Single edits to a nanobody against a thioredoxin domain-containing protein from Streptomyces

The target is a thioredoxin domain-containing protein from Streptomyces, and the binder is a nanobody.

Target sequence: MNDAAVSGSPAPSNSVRPQLDVWCDLQCPDCTAALADVRALRERYGDRLDIQLRHFPLEKHKHAYAAAQAAEEAAVQGRAWPYVEAVLARTEELGTHGEKLLLDVAGELALDAEELDTALIDGRHLLVVDADQAEGKAIGVTGTPTYVIGSERLDGGKSQEGLRARIEEIADRLLAGQG

Starting nanobody sequence: QVQLVESGGGLVQAGDSLRLSCAASGRTSSIGAMAWFRQAPGKEREFVAAIIWGGVRTYYADSVRGRFTISKDNAKNTVNLRMNSLKSEDTAIYYCAAMEYGSRGALRSPNDYNYWGQGTQVTVSS

Computed backbone of the complex, before any changes:
């Protein structure tokens, strides 16, 4: 898994490259299931599908804002997806221990945990998190995980069955140039 | 205050590439994000691309995704827009904009940007 893919800066080209936005709250255990779908979609499509994590911290989750900022710092350090996976594997612990968990995960992944702690204190990533949340609200995201591809919004709070197949159907249509 | 100066515009043929640059000066430590907007004759100013100053995130309008690349050099306080596979529909004045650190604005909304350049004309002939 290439951590640089979180940024979504593809090489310039004429080709059609659909983007899948995955709107997540990193304290939400339902978003853990989204990671399995992301892995499967990366395996199937490789670079032909641009998969982006979009932050949607829910107000009821006290540590979701901090977790989103920590994930952005992990992205700066080149380990975005491993960091997100580790945090989502431990959402109960995040709820109980807050920023201690975020720093522990950084250390376990051999990140610069002191720089990550500094990033949480100075708020350097808050603009990204707030901008994502505002955009998500504007396009109708109300819960997590939510998938957006093409013009379709797919709510992931239901069963995971059939959801990945629908995403694949849309991606295949877009790659074929049929919209 | 922050001042923004664009360069790199010009007349090109459809299919060509062009690179725009924007240099920021003044109180540049206050910059949280930088963006490109464009305005064609008779149209409203529209979002093209944005980049987060303290991070790695980039954002693109659907009409330019895959063709345009936004990049930055924090040490030089510059942002660039590499435009490939240009179309006649890309003809516009391109504006550099900056949003202050700690802003709660929408990156795609021109009304939320604090500073603007004077613009540089890009004309794509068919």
């Amino acid at each position: 898994m290439n951590d640089a893919a979180v940024s979504g800066s593809p090489a310039p080209s004429n080709s059609v490259r659909p983007q899948l936005d995955v709107w997540c709250d990193l304290q939400c255990p339902d978003c853990t299931a989204a990671l399995a779908d992301v892995r499967a979609l990366r395996e199937r499509y490789g670079d032909r599908l641009d998969i982006q994590l979009r932050h949607f911290p829910l107000e009821k989750h006290k540590h979701a804002y901090a977790a989103a900022q920590a994930a952005e710092e992990a992205a700066v350090q080149g380990r975005a997806w491993p960091y997100v996976e580790a945090v989502l594997a431990r959402t109960e612990e995040l709820g109980t221990h807050g920023e201690k968990l975020l720093l522990d995960v950084a250390g376990e992944l051999a990140l610069d945990a002191e720089e990550l702690d500094t990033a949480l204190i100075d708020g350097r990533h808050l603009l990204v998190v707030d901008a994502d949340q505002a955009e998500g609200k504007a396009i109708g995201v109300t819960g997590t995980p939510t998938y957006v591809i093409g013009s379709e919004r797919l709510d992931g709070g239901k069963s995971q069955e059939g959801l990945r197949a629908r995403i694949e159907e849309i991606a295949d249509r877009l790659l074929a140039g049929q919209g | 205050q922050v001042q923004l100066v664009e360069s790199g515009g010009g007349l090109v043929q459809a299919g060509d590439s062009l690179r725009l640059s924007c240099a920021a000066s003044g109180r540049t430590s206050s910059i949280g994000a930088m963006a490109w907007f464009r305005q064609a004759p008779g149209k409203e100013r529209e979002f093209v691309a944005a980049i987060i100053w303290g991070g790695v995130r980039t954002y693109y309008a659907d009409s330019v995704r895959g063709r345009f690349t936004i990049s930055k050099d924090n040490a030089k306080n510059t942002v660039n827009l590499r435009m490939n596979s240009l179309k006649s529909e890309d003809t516009a004045i391109y504006y550099c904009a900056a949003m202050e650190y700690g802003s709660r604005g929408a990156l795609r909304s021109p009304n939320d940007y604090n500073y603007w350049g004077q613009g540089t004309q890009v004309t794509v002939s068919s």

Structures and outcomes alike are computed, the latter from scores of the modelled interface, and nothing here has been measured by experiment.

The first candidate carries the edit Y101->G in CDR3 of the nanobody (residues are numbered sequentially along each chain), and it is predicted to bind worse than the starting design, which remains the parent. In the parent, the side chain of Y101 hydrogen-bonds to the backbone of target residues D122 and R124 and lies against G123 and R124. Glycine has no side chain to do either, which probably accounts for the loss, although the candidate's own pose is too uncertain to read contacts from.

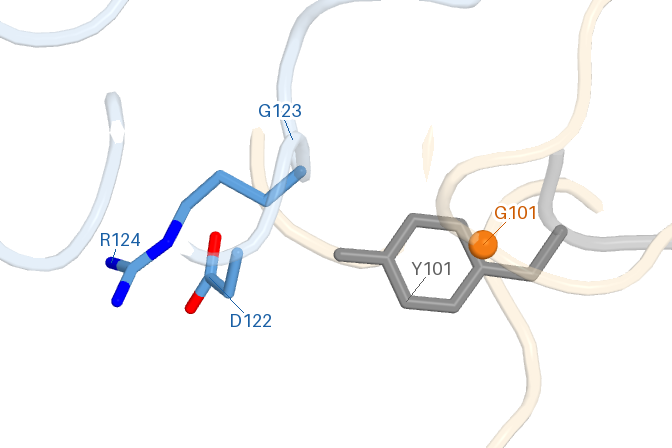
Close-up of Y101->G, with the old side chain in gray, the new residue in orange and target residues D122, G123 and R124 in blue. Each close-up shows one of several predicted models, with close polar atoms joined by dashes; the text follows the consensus of the predictions, so the two can differ.

The edit A33->S, in CDR1, is predicted to be strongly harmful, and the parent is kept. A33 makes only marginal contact with L127 of the target, and serine is just slightly larger and more polar. The contacts do not explain so large an effect, and the model offers no reliable placement of the candidate that might.

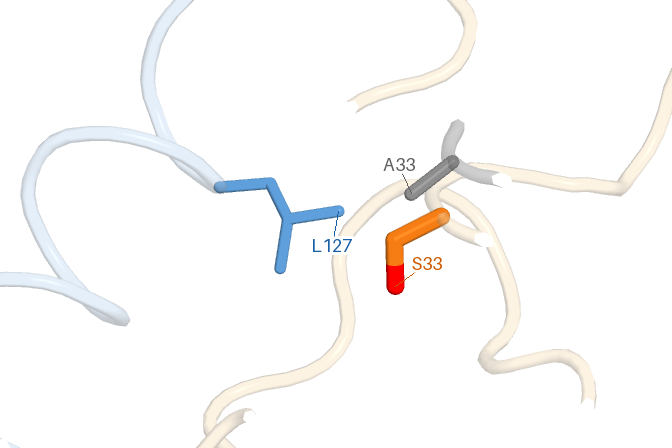
Close-up of A33->S, with target residue L127.

Next comes L107->G in CDR3, for which the modelled interface deteriorates sharply; the parent is unchanged. L107 rests against A131, a small nonpolar residue on a target helix. Glycine removes that nonpolar side chain, and the loss of buried greasy surface is a likely reason for the result. Again the candidate's pose is not dependable.

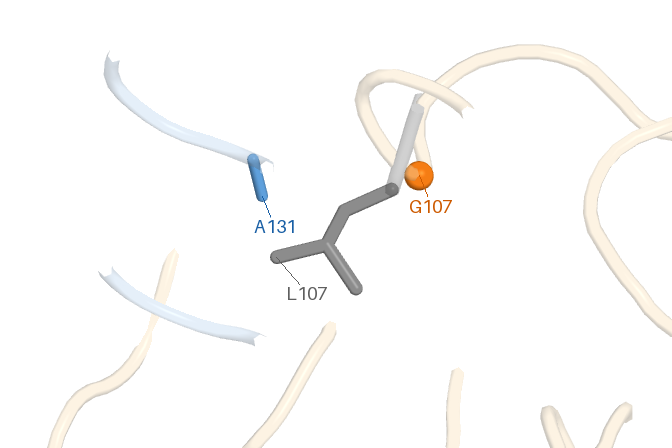
Close-up of L107->G laid onto the earlier design's pose, with target residue A131.

R57->G, in CDR2, is expected to reduce affinity greatly, so the starting design stays the parent. The arginine forms a salt bridge with E72 of the target, lies against E72 and V128, and hydrogen-bonds through its side chain to the backbone of L53. It also sits near R54 of the target, a like charge that should count against it. The favorable contacts presumably outweigh that repulsion, and glycine can supply none of them. No trustworthy pose is available for the candidate.

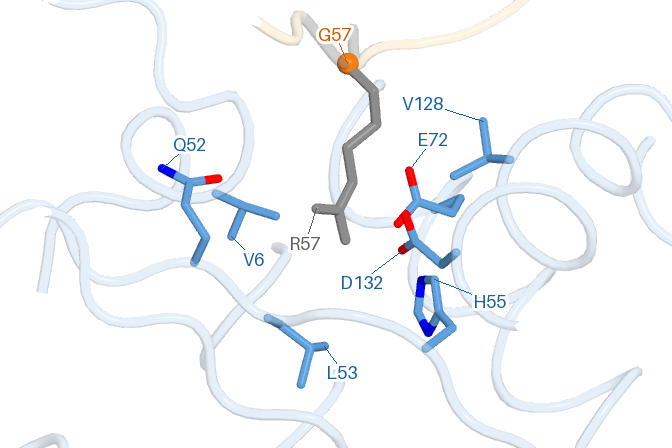
Close-up of R57->G laid onto the earlier design's pose, with target residues including L53, E72, V128 and D132.

G55->N, also in CDR2, is predicted to bind better than the parent and becomes the new one. G55 has only slight contact with V76 and H125 of the target, whereas N55 hydrogen-bonds to E72 and H125 and lies against V128. A small polar side chain suits this mixed surface, which may explain the gain. The pose shifts too: R57 gains a salt bridge with D132 but gives up its contact with the backbone of L53, Y59 reaches A131, and R104 reaches L126. The benefit therefore cannot be assigned to N55's own contacts alone.

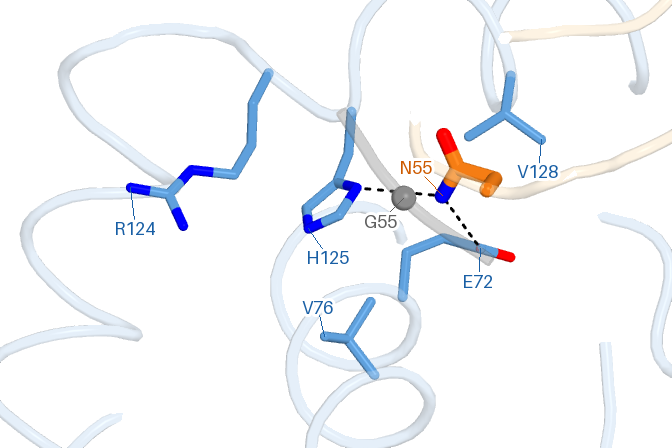
Close-up of G55->N, with target residues E72, V76, R124, H125 and V128.

With N55 in place, the neighboring edit G54->I is expected to enhance affinity by a large margin, and it too is carried forward. G54 has no lasting contact with the target; I54 lies against R124. The isoleucine probably gains by covering the nonpolar part of that arginine's long side chain. In this model R57 is also no longer close to the like-charged R54.

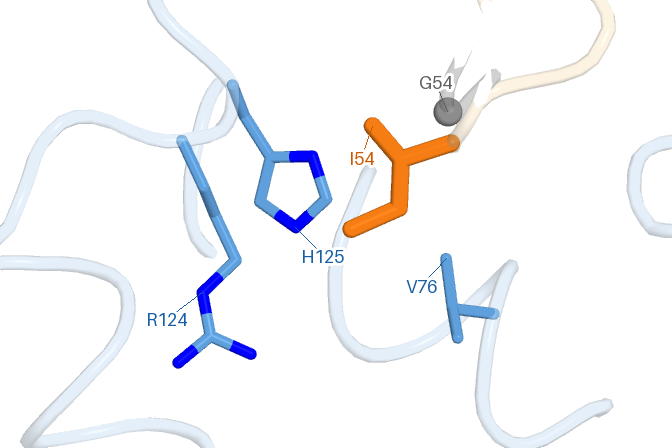
Close-up of G54->I, with target residues V76, R124 and H125.

The same position is then changed again, by I54->S, and the modelled interface deteriorates greatly; I54 stays in the parent. Serine hydrogen-bonds to H125 but loses the packing against R124, while N55 loses both its hydrogen bond to H125 and its contact with V128. One new polar contact apparently does not repay the lost nonpolar surface and the disturbance next door.

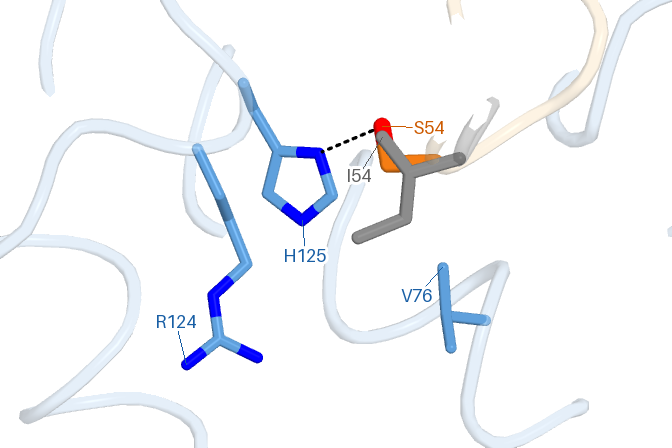
Close-up of I54->S, with target residues V76, R124 and H125.

V56->D, one residue further along CDR2, is predicted to be severely harmful and is not kept. In the parent, V56 lies against V6 and S7 near the start of the target chain. D56 holds no stable contact there, plausibly because a charged side chain is poorly suited to a place where valine packs. The pose also moves: N55 loses H125 and V128, L107 loses L127, and R57 returns to the neighborhood of R54.

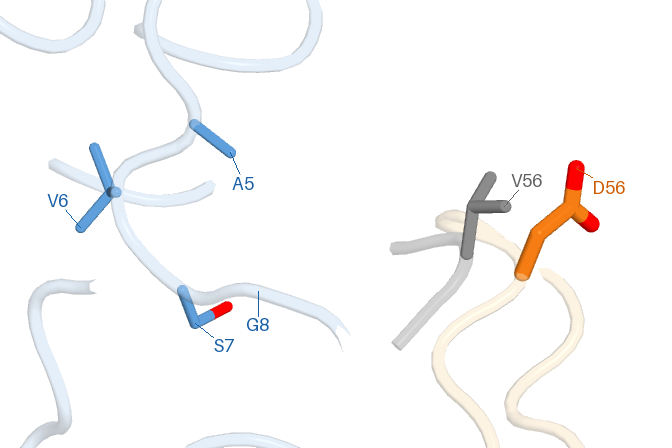
Close-up of V56->D, with target residues A5, V6, S7 and G8.

For R104->H, in CDR3, the prediction is of a harmless edit, about level with the parent, which is retained. R104 forms a salt bridge with D130 and touches L126. H104 gives these up but hydrogen-bonds to D130 and lies against Y65 and D130, and the backbone of the binder's G105 adds a hydrogen bond to D130. These gains may offset the lost salt bridge, along with the losses of R57's bridge to D132 and L107's contact with L127.

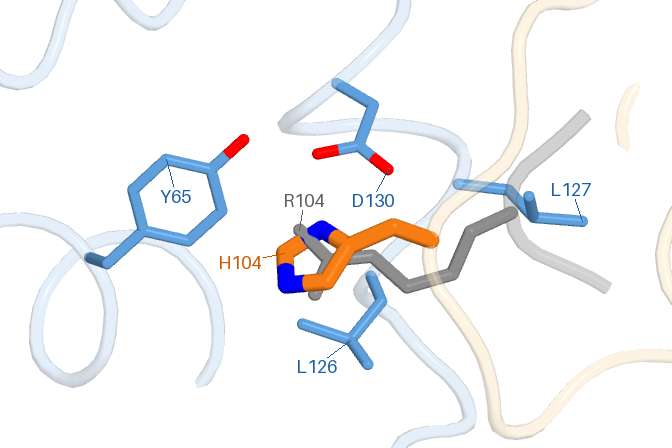
Close-up of R104->H, with target residues Y65, L126, L127 and D130.

N55->Y returns to the asparagine introduced earlier, and the candidate is predicted to bind far worse than the parent, which keeps N55. Tyrosine retains a hydrogen bond to H125 and contact with V128, and adds packing on H125, but the hydrogen bond to E72 is gone. L107 also loses its contact with L127. The larger ring may simply be too bulky for a site that accommodates asparagine.

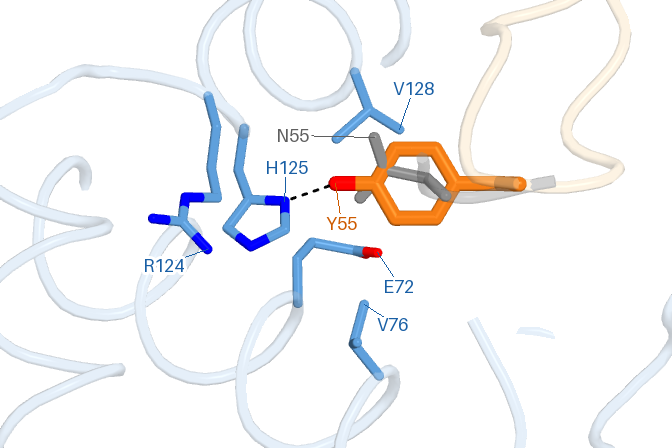
Close-up of N55->Y, with target residues E72, V76, R124, H125 and V128.

At the end of CDR2, Y59->L is expected to reduce affinity, and the parent stands. Y59 lies against A131 and E135 and hydrogen-bonds to D132, all on the target. L59 keeps only the contact with E135. Leucine is nonpolar and cannot make the hydrogen bond, a probable part of the cost. Elsewhere, L107 loses A131 and R57 comes near R54.

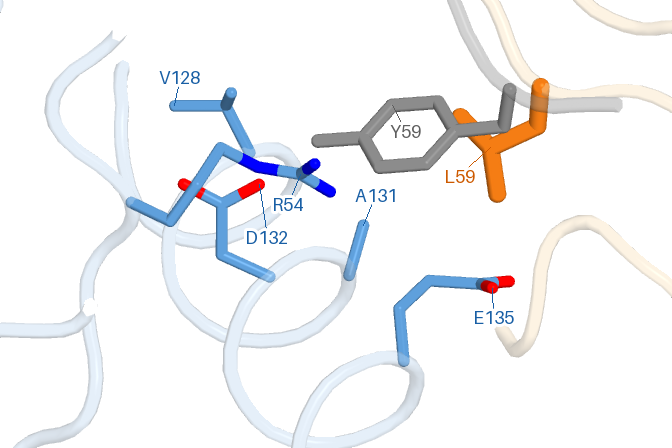
Close-up of Y59->L, with target residues R54, V128, A131, D132 and E135.

Y101->E revisits the first position, now in the improved parent, and is predicted to be neutral; Y101 is retained. In this parent the tyrosine touches only R124, having lost the hydrogen bonds it had at the start. E101 has no lasting contact with the target. With so little at stake here, the near-equal result is unsurprising, though the contacts show nothing that replaces the tyrosine's packing.

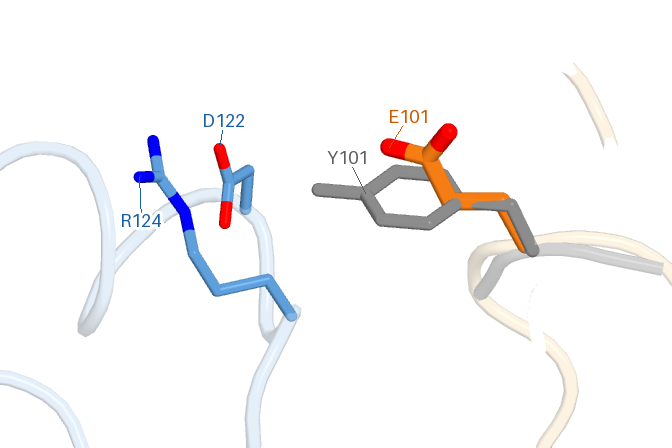
Close-up of Y101->E, with target residues D122 and R124.

R57->A is predicted to be very harmful, and the arginine remains in the parent. R57 now forms salt bridges with both E72 and D132 and lies against M1 and V128. Alanine is short and uncharged, so neither bridge can survive, which likely explains the drop. The candidate's pose is too uncertain to describe.

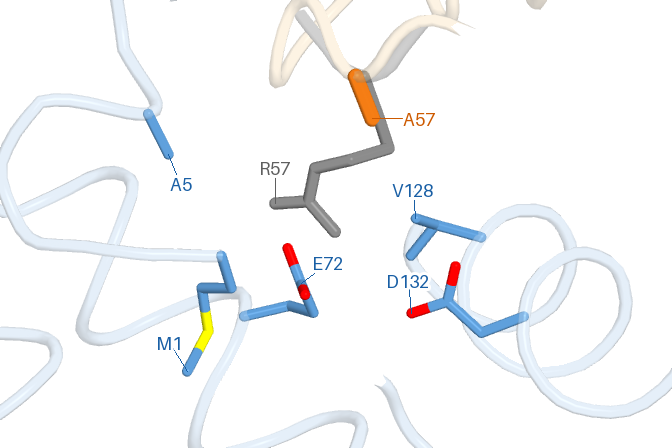
Close-up of R57->A laid onto the earlier design's pose, with target residues M1, A5, E72, V128 and D132.

R57->F puts a large aromatic side chain at the same place, and the modelled interface again becomes much worse, leaving the parent as it was. Phenylalanine has bulk but no positive charge to pair with E72 and D132. Size alone therefore seems insufficient, although once more there is no dependable pose to confirm how the ring sits.

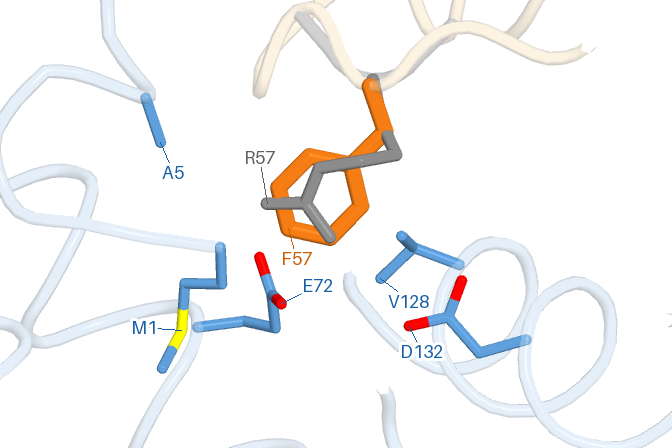
Close-up of R57->F laid onto the earlier design's pose, with target residues M1, A5, E72, V128 and D132.

I52->L, at the start of CDR2, is predicted to bind worse than the parent, which does not change. Both side chains touch L127 and V128 of the target, and they are equally nonpolar, so the direct contacts do not account for the result. A difference in shape may matter: L107 loses L127, and R57 moves close to R54.

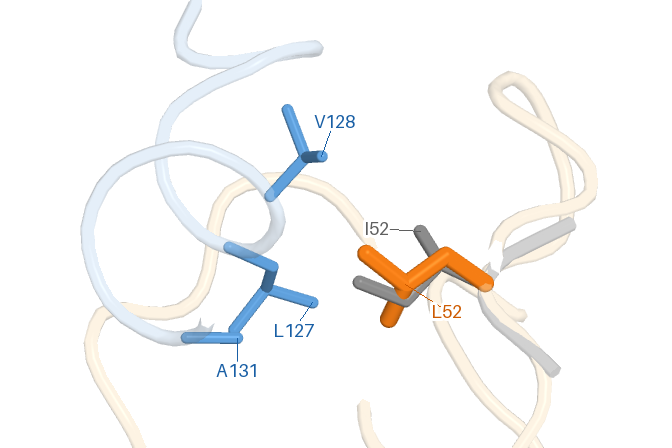
Close-up of I52->L, with target residues L127, V128 and A131.

L107->W, in CDR3, is expected to reduce affinity greatly, and leucine is kept. L107 lies against L127 and A131. Tryptophan holds on to A131 and reaches E135 but leaves L127. The much larger ring system probably fits poorly where leucine sits.

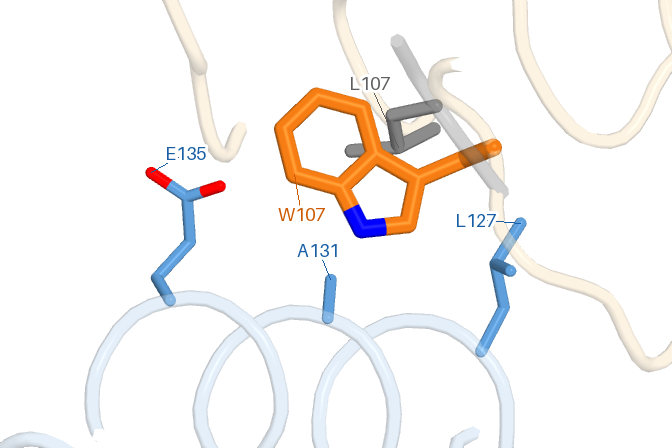
Close-up of L107->W, with target residues L127, A131 and E135.

The last edit, Y59->T, is predicted to be strongly harmful, so the parent is final. Threonine keeps a hydroxyl group but is much smaller than tyrosine, and it makes no stable contact with A131, D132 or E135. The pose shifts: R57 leaves M1 and approaches R54, R108 loses its salt bridge with E135, and a new hydrogen bond from Y101 to D122 evidently does not compensate.

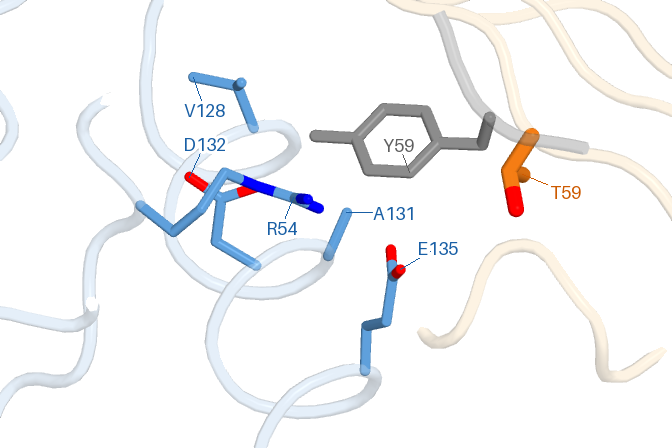
Close-up of Y59->T, with target residues R54, V128, A131, D132 and E135.

The overall best is thus the starting nanobody with G55->N/G54->I, which is predicted to bind far better than the start.

Final nanobody sequence: QVQLVESGGGLVQAGDSLRLSCAASGRTSSIGAMAWFRQAPGKEREFVAAIIWINVRTYYADSVRGRFTISKDNAKNTVNLRMNSLKSEDTAIYYCAAMEYGSRGALRSPNDYNYWGQGTQVTVSS

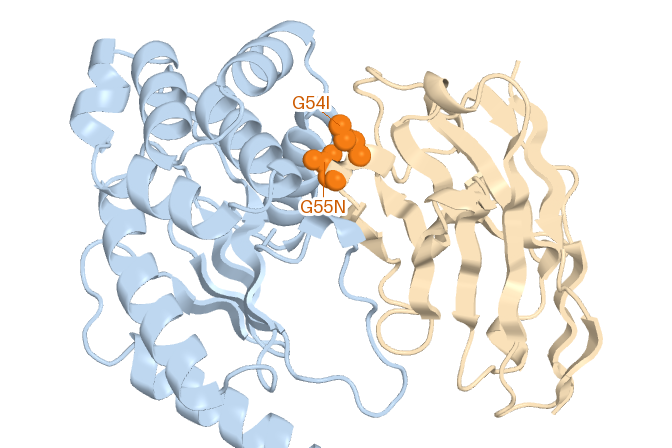
The whole final complex, with the target in pale blue, the binder in pale orange and the side chains that differ from the start as orange spheres.

Taken together, the predictions favor a binder that sets a mostly nonpolar CDR2 and CDR3 surface, with a few well-placed polar and charged groups, against the target helix running from H125 to E135 and its surroundings. R57 is the clearest requirement: glycine, alanine and phenylalanine all fail there, consistent with a need for positive charge facing E72 and D132. Position 54 favors a nonpolar side chain beside R124, isoleucine being preferred to both glycine and serine. Position 55 favors a compact polar one near E72 and H125, asparagine being preferred to glycine and tyrosine.

Position 59 appears to need both the size of tyrosine and its polar group, since leucine and threonine each fall short. At 107 a mid-sized nonpolar side chain is favored, with glycine and tryptophan both much worse. I52 is preferred to leucine, and V56 to aspartate, which argues against placing a negative charge beside V6 and S7. A33 is best left alone, though the reason is unclear.

Two positions are more tolerant. Arginine and histidine are about equal at 104, near D130. At 101, glutamate matches tyrosine in the improved parent, while glycine was worse in the starting design; because the backgrounds differ, that comparison remains open. What the predictions advise against, overall, is removing the positive charge at 57, trading nonpolar packing for a lone polar contact at 54, and forcing large rings into 55 or 107.